# Side-chain replacements in a minibinder against a J domain-containing protein

A lone phenylalanine lay among aliphatic and charged side chains in the largely helical binding site of the target, a J domain-containing protein from Bilateria. The starting design, a 94-residue minibinder, faced this site with its first two helices.

Target sequence: MERAQRLSKASTRRDYFKILGLTRGANKKDVLKAYRKLAAEYHPDRFTSEAEKREAEKKFIDITAAKEVLTDQGTSKMANI

Starting binder sequence: SLRRLRLLVRALRSMYQMVENTDPDDDEVETDYRIFMRWFRYILRELRAQPMTREIRRLIREALRIAREMRIVFRRKVRRIRRRRRRRGHHRRQ

Predicted starting complex, target first:
């Protein structure tokens, strides 16, 4: 029974881990390192087309939300983004 | 776009708290600051190129205020650390 409750809560956090390309066991240092790598990789200056730049912006917003949720002690606010 | 701007302002405040509370000679903090500021400037430039509502305009003004204060604190801390390193290294090696 405890497993069913954990799966319900963990499914939202699992999506944030997936956004950062991490497994569920990743710690705070791993989250920050993944965020830094992805933020630099998806910087719009690396792309020439407007479509690619807009996708990069969407990625940056997503990885930023994931980082804020996974590193914040009060995470319920960000879970609905 | 308003929702994404609110998220960006929240992330900016989180970055400011990190800059205030952590010594910038920590390589991770300086790197995170520089990467974030490149994105922040890009997103602001794109938002300003579009018609802006009153609420968006207000949030951009708030973000610019926070970013200005954060930059001042960051540059002051980095200058103090670099000055200390130069003085110690210069005296000891010569």

All structures and binding effects were predicted by a model, and experiments might show otherwise. Each variant was made from, and compared with, the best design up to that point, called the parent.

(1) I43F left predicted affinity about the same, and the starting design remained the parent. In binder helix 2, the isoleucine lay against target E57 and F60. The larger phenylalanine also reached target I61, but binder I35 lost contact with target A39, and the added hydrophobic bulk brought no evident net benefit.

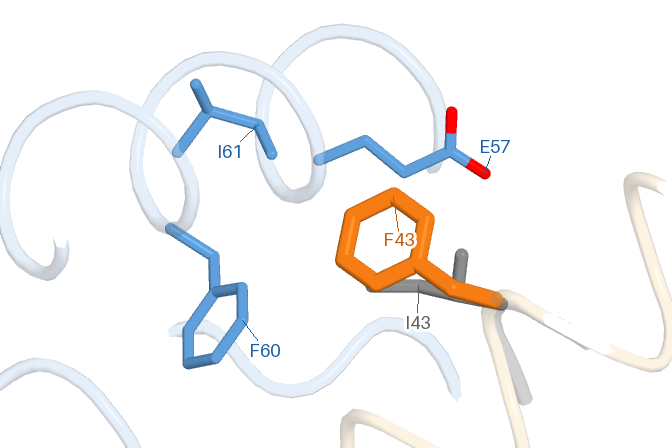
I43F with target E57, F60 and I61, showing the old side chain in gray, the new one in orange and target residues in blue. Only one of the repeated predictions is pictured each time, with dashes for its possible hydrogen bonds; the text goes by what most predictions agree on, which may be fewer bonds.

(2) R38N made little difference to predicted binding and was not kept. The helix 2 arginine rested on target H43 and formed a salt bridge with target D45. Asparagine retained only the histidine contact, suggesting that the charge pair was dispensable.

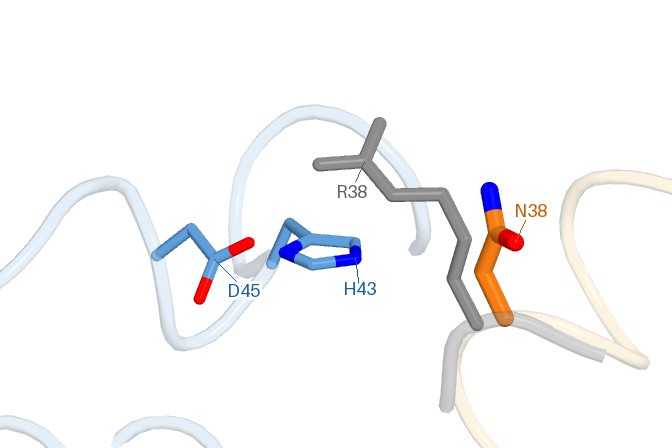
R38N beside target H43 and D45.

(3) I35W+W39L was expected to be a weaker binder and was discarded. In the parent's helix 2, I35 covered target A39 and A40, while W39 lay among target Y42, H43, P44, A56, E57 and F60. The variant could not be placed reliably on the target. Crowding at position 35 and loss of the large ring at position 39 were both plausible causes.

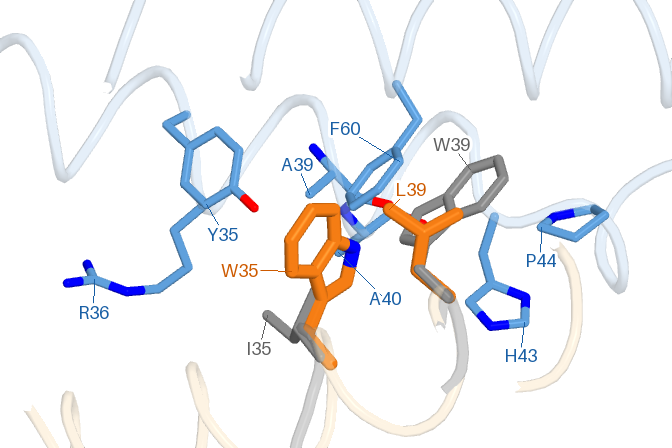
I35W+W39L laid onto the parent's pose, with target Y35, R36, A39, A40, H43, P44 and F60.

(4) W39S decreased predicted affinity and was also dropped. Besides its broad packing, the tryptophan had donated a hydrogen bond to the backbone of target A39. The variant's binding geometry was uncertain, but serine was probably too short to fill the same space or reach that backbone.

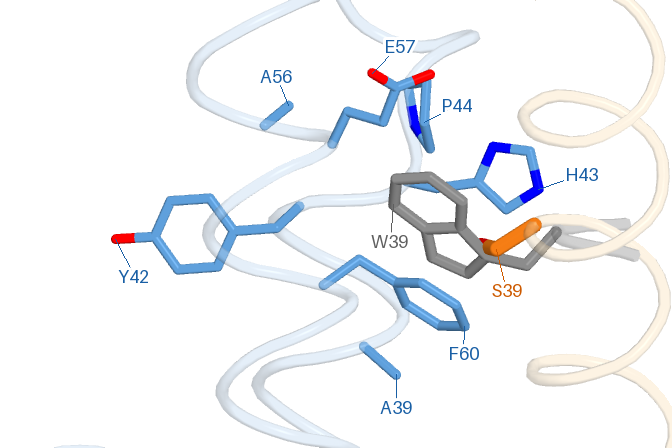
W39S among target A39, Y42, H43, P44, A56, E57 and F60.

(5) With R13Q+D32T, predicted affinity increased, and this variant became the parent. Position 13, in helix 1, had no persistent target contact before or after. In helix 2, the aspartate's salt bridge with target R36 gave way to threonine packing against target Y35. A less polar side chain may have suited that aromatic neighbor, although neither replacement was tested alone.

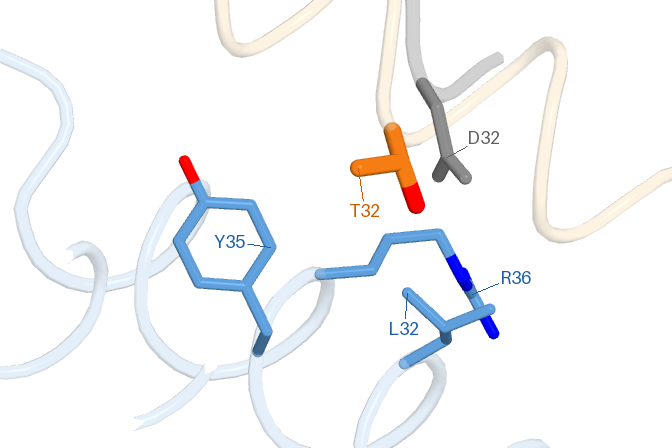
D32T near target L32, Y35 and R36.

(6) S14G was expected to reduce affinity and was not adopted. The helix 1 serine grazed target K67 and E68, whereas glycine grazed target E68 and Q73, and binder I43 lost contact with target F60. Because the local contacts were so light, glycine's tendency to loosen helices offered a possible explanation.

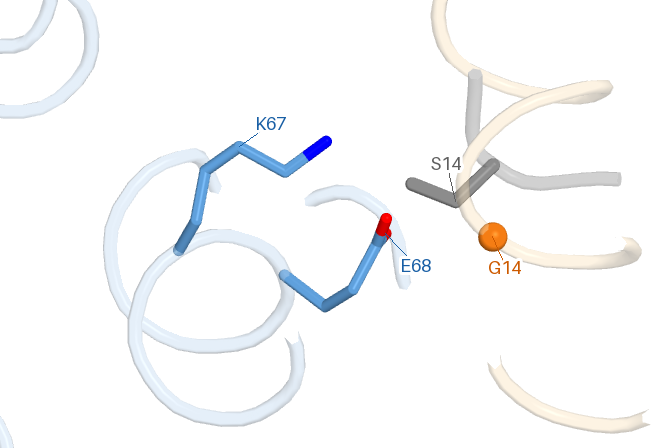
S14G beside target K67 and E68.

(7) Predicted binding was weaker for E28D+R38Q, so the parent was retained. In helix 2, E28 had only brushed target K33 and R36, while the shorter aspartate lay against that arginine and formed a salt bridge. Glutamine at position 38 gave up the bridge to target D45 and gained a hydrogen bond to target H43. These reasonable-looking contacts did not explain the decline.

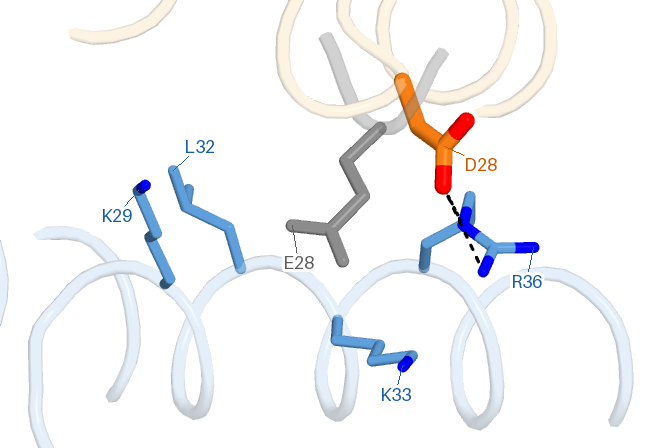
E28D with target K29, L32, K33 and R36.

(8) M15L was expected to enhance affinity and was carried forward. Neither side chain at this helix 1 position touched the target consistently, so direct contacts did not account for the gain. Leucine, which favors helices and is less flexible than methionine, may have steadied the binder itself.

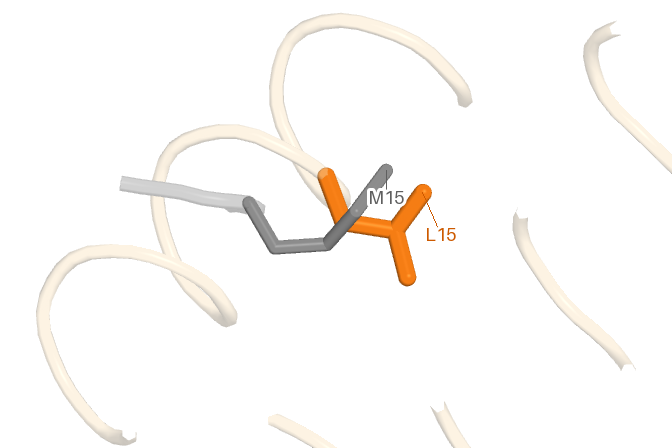
M15L, with no target residue close enough to be drawn.

(9) L7M+Y42M caused a large decrease in predicted affinity and was rejected. In helix 1, L7 had sat against target I61, T64 and A65, and methionine lost the threonine contact. In helix 2, M42 kept the tyrosine's contact with target P44 but not with K53. Binder R4, R10 and A11 also lost contacts, suggesting that helix 1 was less well seated despite new contacts elsewhere. Either replacement could have been responsible.

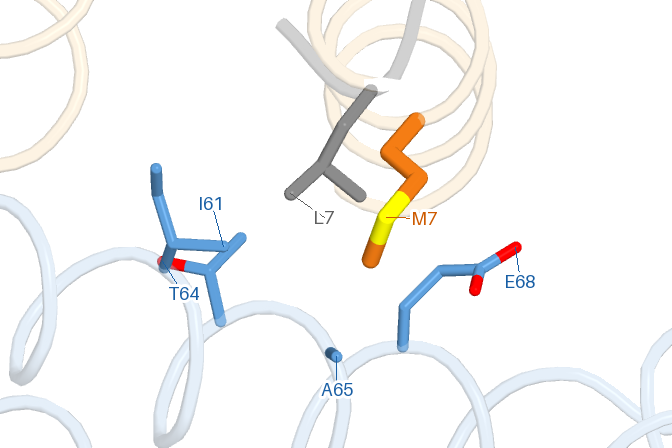
L7M with target I61, T64, A65 and E68.

(10) R38A left predicted binding essentially unchanged and was not kept. Alanine lay against target H43 and P44, with no salt bridge to target D45. As with asparagine, the result implied that this position needed neither length nor positive charge.

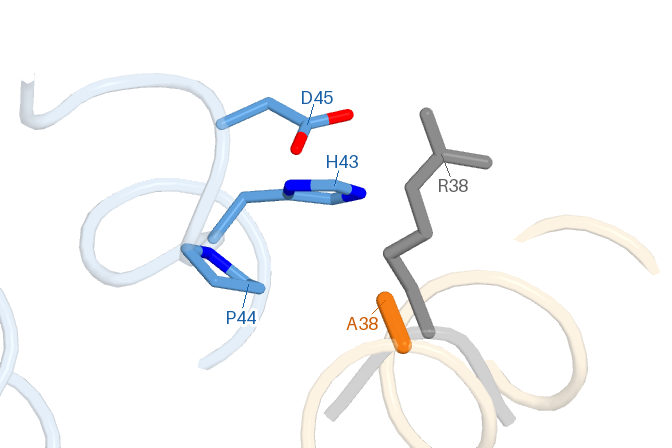
R38A near target H43, P44 and D45.

(11) L7R was expected to be a much weaker binder and was discarded. Where leucine had fitted against target I61, T64 and A65, arginine merely skimmed I61. Binder R4, R10 and A11 lost their contacts with target I61, D72 and E68, respectively. A long, charged side chain probably fitted this mostly nonpolar patch less well than compact leucine.

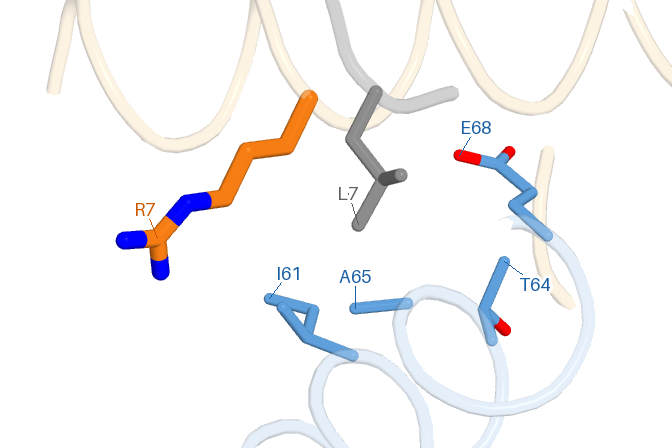
L7R facing target I61, T64, A65 and E68.

(12) Predicted affinity held steady with T31S, and the parent stayed the same. Both threonine and serine at this helix 2 position rested on target R36, so the threonine methyl group appeared to contribute little.

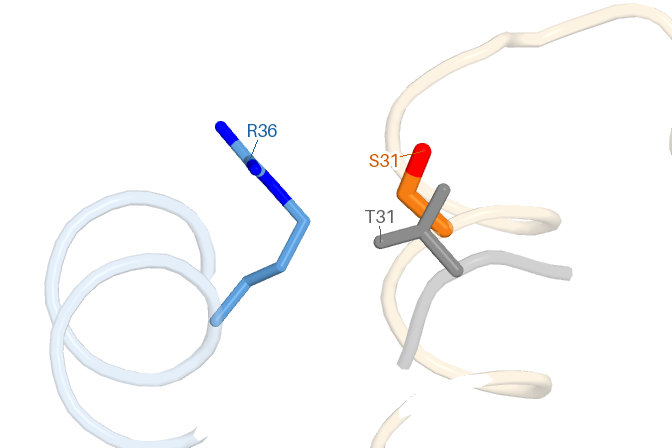
T31S beside target R36.

(13) R4E+E28I was expected to reduce affinity greatly and was dropped. In helix 1, R4 had paired with target E57 and leaned on target I61, while binder E28 formed a salt bridge with target R36 in this parent. No dependable bound arrangement emerged for the variant. Repulsion between the new glutamate and target E57 was a plausible cause, but the replacements were not separated.

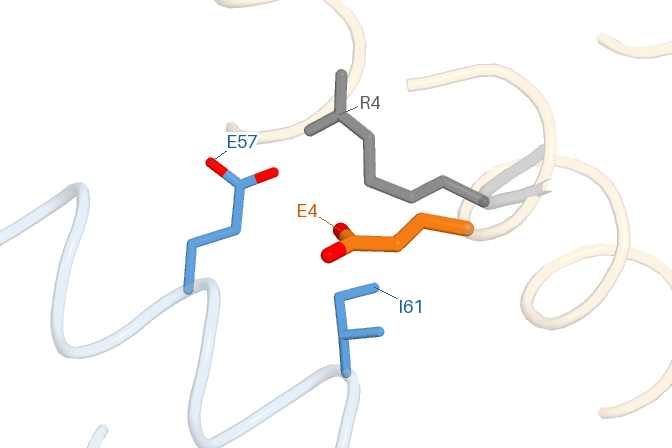
R4E laid onto the parent's pose, with target E57 and I61.

(14) E28F gave stronger predicted binding and became the new parent. Phenylalanine gave up the salt bridge but still lay against target R36, consistent with the favorable packing of aromatic rings on arginine. The binder also shifted: R4 moved from target I61 to R54 despite their like charges, L7 left target T64 and A65, and L8 met target E57. The gain may therefore have reflected the new position as well as the ring itself.

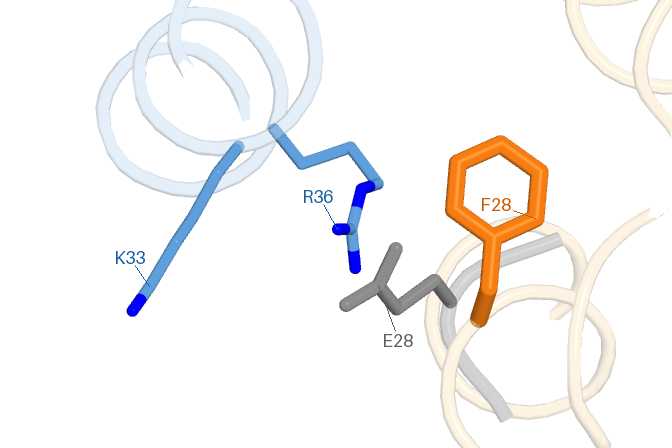
E28F near target K33 and R36.

(15) Predicted binding was far weaker for T31V+E46D, which was rejected. In helix 2, valine lay more fully against target R36 than threonine had. Binder E46 had formed a salt bridge with target R54, and the shorter aspartate lost it while staying near the negative charge of target E57. The binder shifted again, and L8 lost its target contacts. Uncompensated repulsion may have contributed, although an effect of the valine could not be excluded.

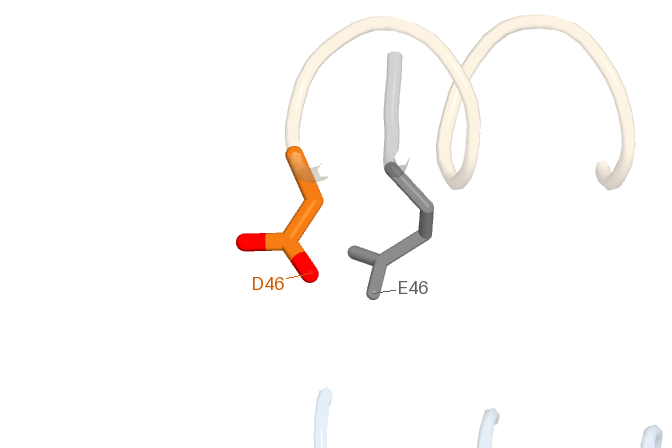
E46D, with the parent binder laid onto the new pose and no target residue close enough to be drawn.

(16) D27E had no appreciable effect on predicted affinity and was not adopted. The replacement preserved the charge at a helix 2 position where neither residue engaged the target consistently.

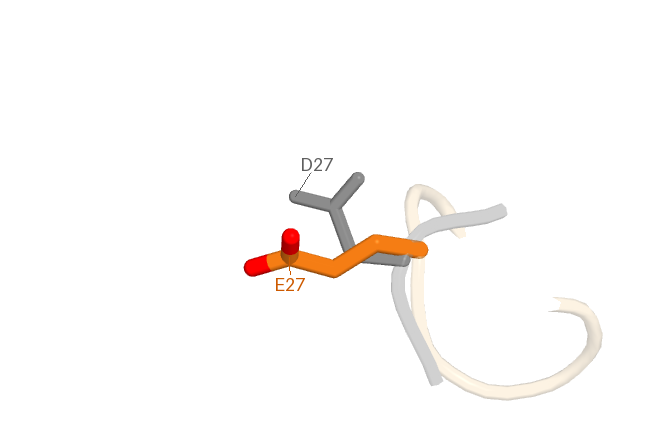
D27E, with no target residue near enough to be shown.

(17) D23G was expected to bind about as well as the parent, which was retained. Neither residue made lasting contact with the target, and the loop at this position presumably accommodated glycine's flexibility.

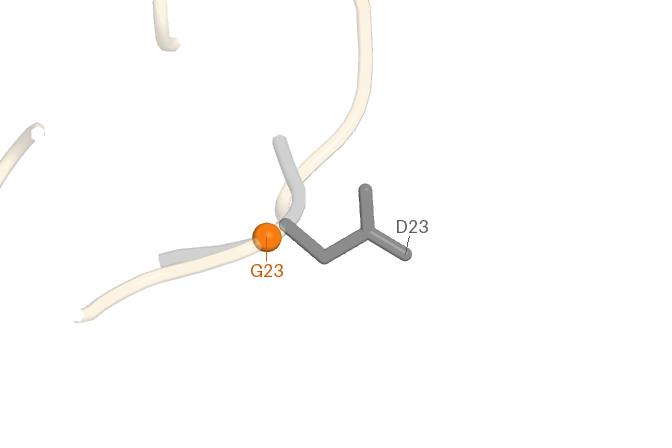
D23G, with no target residue within drawing range.

(18) Q17D+P24M left predicted affinity roughly level and was not kept. Neither original residue had a stable target contact. The helix 1 aspartate brushed target Q73, and the loop methionine reached target K29, L32 and K33. Binder F28 and T31 gained contacts too, but binder M18 and T32 withdrew from target R36, so gains and losses may have cancelled.

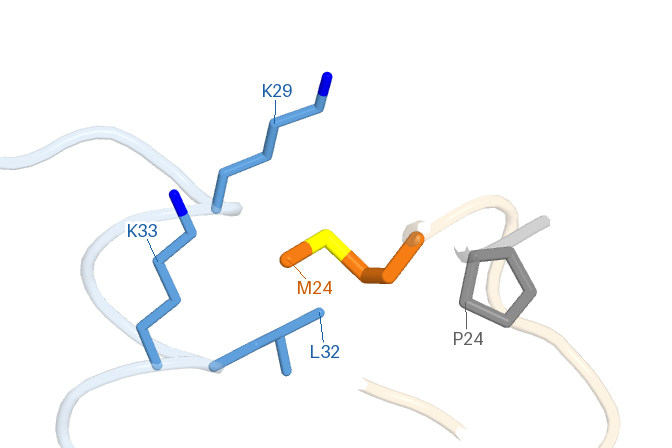
P24M with target K29, L32 and K33.

The best design overall was variant 14, carrying R13Q+M15L+E28F+D32T. It was expected to be a much stronger binder than the starting design, and its interface was modelled with confidence.

Final binder sequence: SLRRLRLLVRALQSLYQMVENTDPDDDFVETTYRIFMRWFRYILRELRAQPMTREIRRLIREALRIAREMRIVFRRKVRRIRRRRRRRGHHRRQ

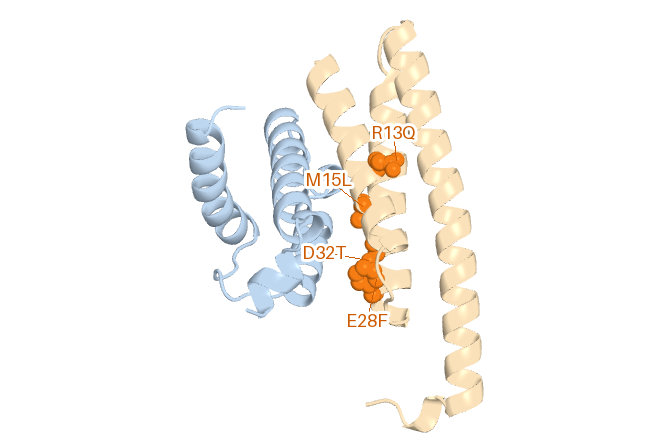
The whole final complex, with the target in pale blue, the binder in pale orange and side chains that differ from the start as orange spheres.

Taken together, the predictions favored a large aromatic anchor at binder position 39, where tryptophan lay against target H43, P44 and F60 and hydrogen-bonded to the backbone of target A39. In helix 1, they favored leucine at position 7, against target I61, and at position 15, which touched target Y35 and F60 in the final model. Serine was preferred to glycine at position 14, where it ultimately hydrogen-bonded to target K67 and E68.

Around target R36, the favored design used uncharged packing from binder M18, F28, T32 and I35 in place of the original salt bridges. It retained charge pairs between binder R4 and target E57 and between binder E46 and target R54, although support for these came only from double replacements. Binder positions 23, 27, 31, 38 and 43 tolerated the single replacements tried. The predictions argued against a small residue at position 39, arginine at 7 and glycine at 14, and more tentatively against an acid at 4, a shorter acid at 46, or methionines at 7 and 42 together.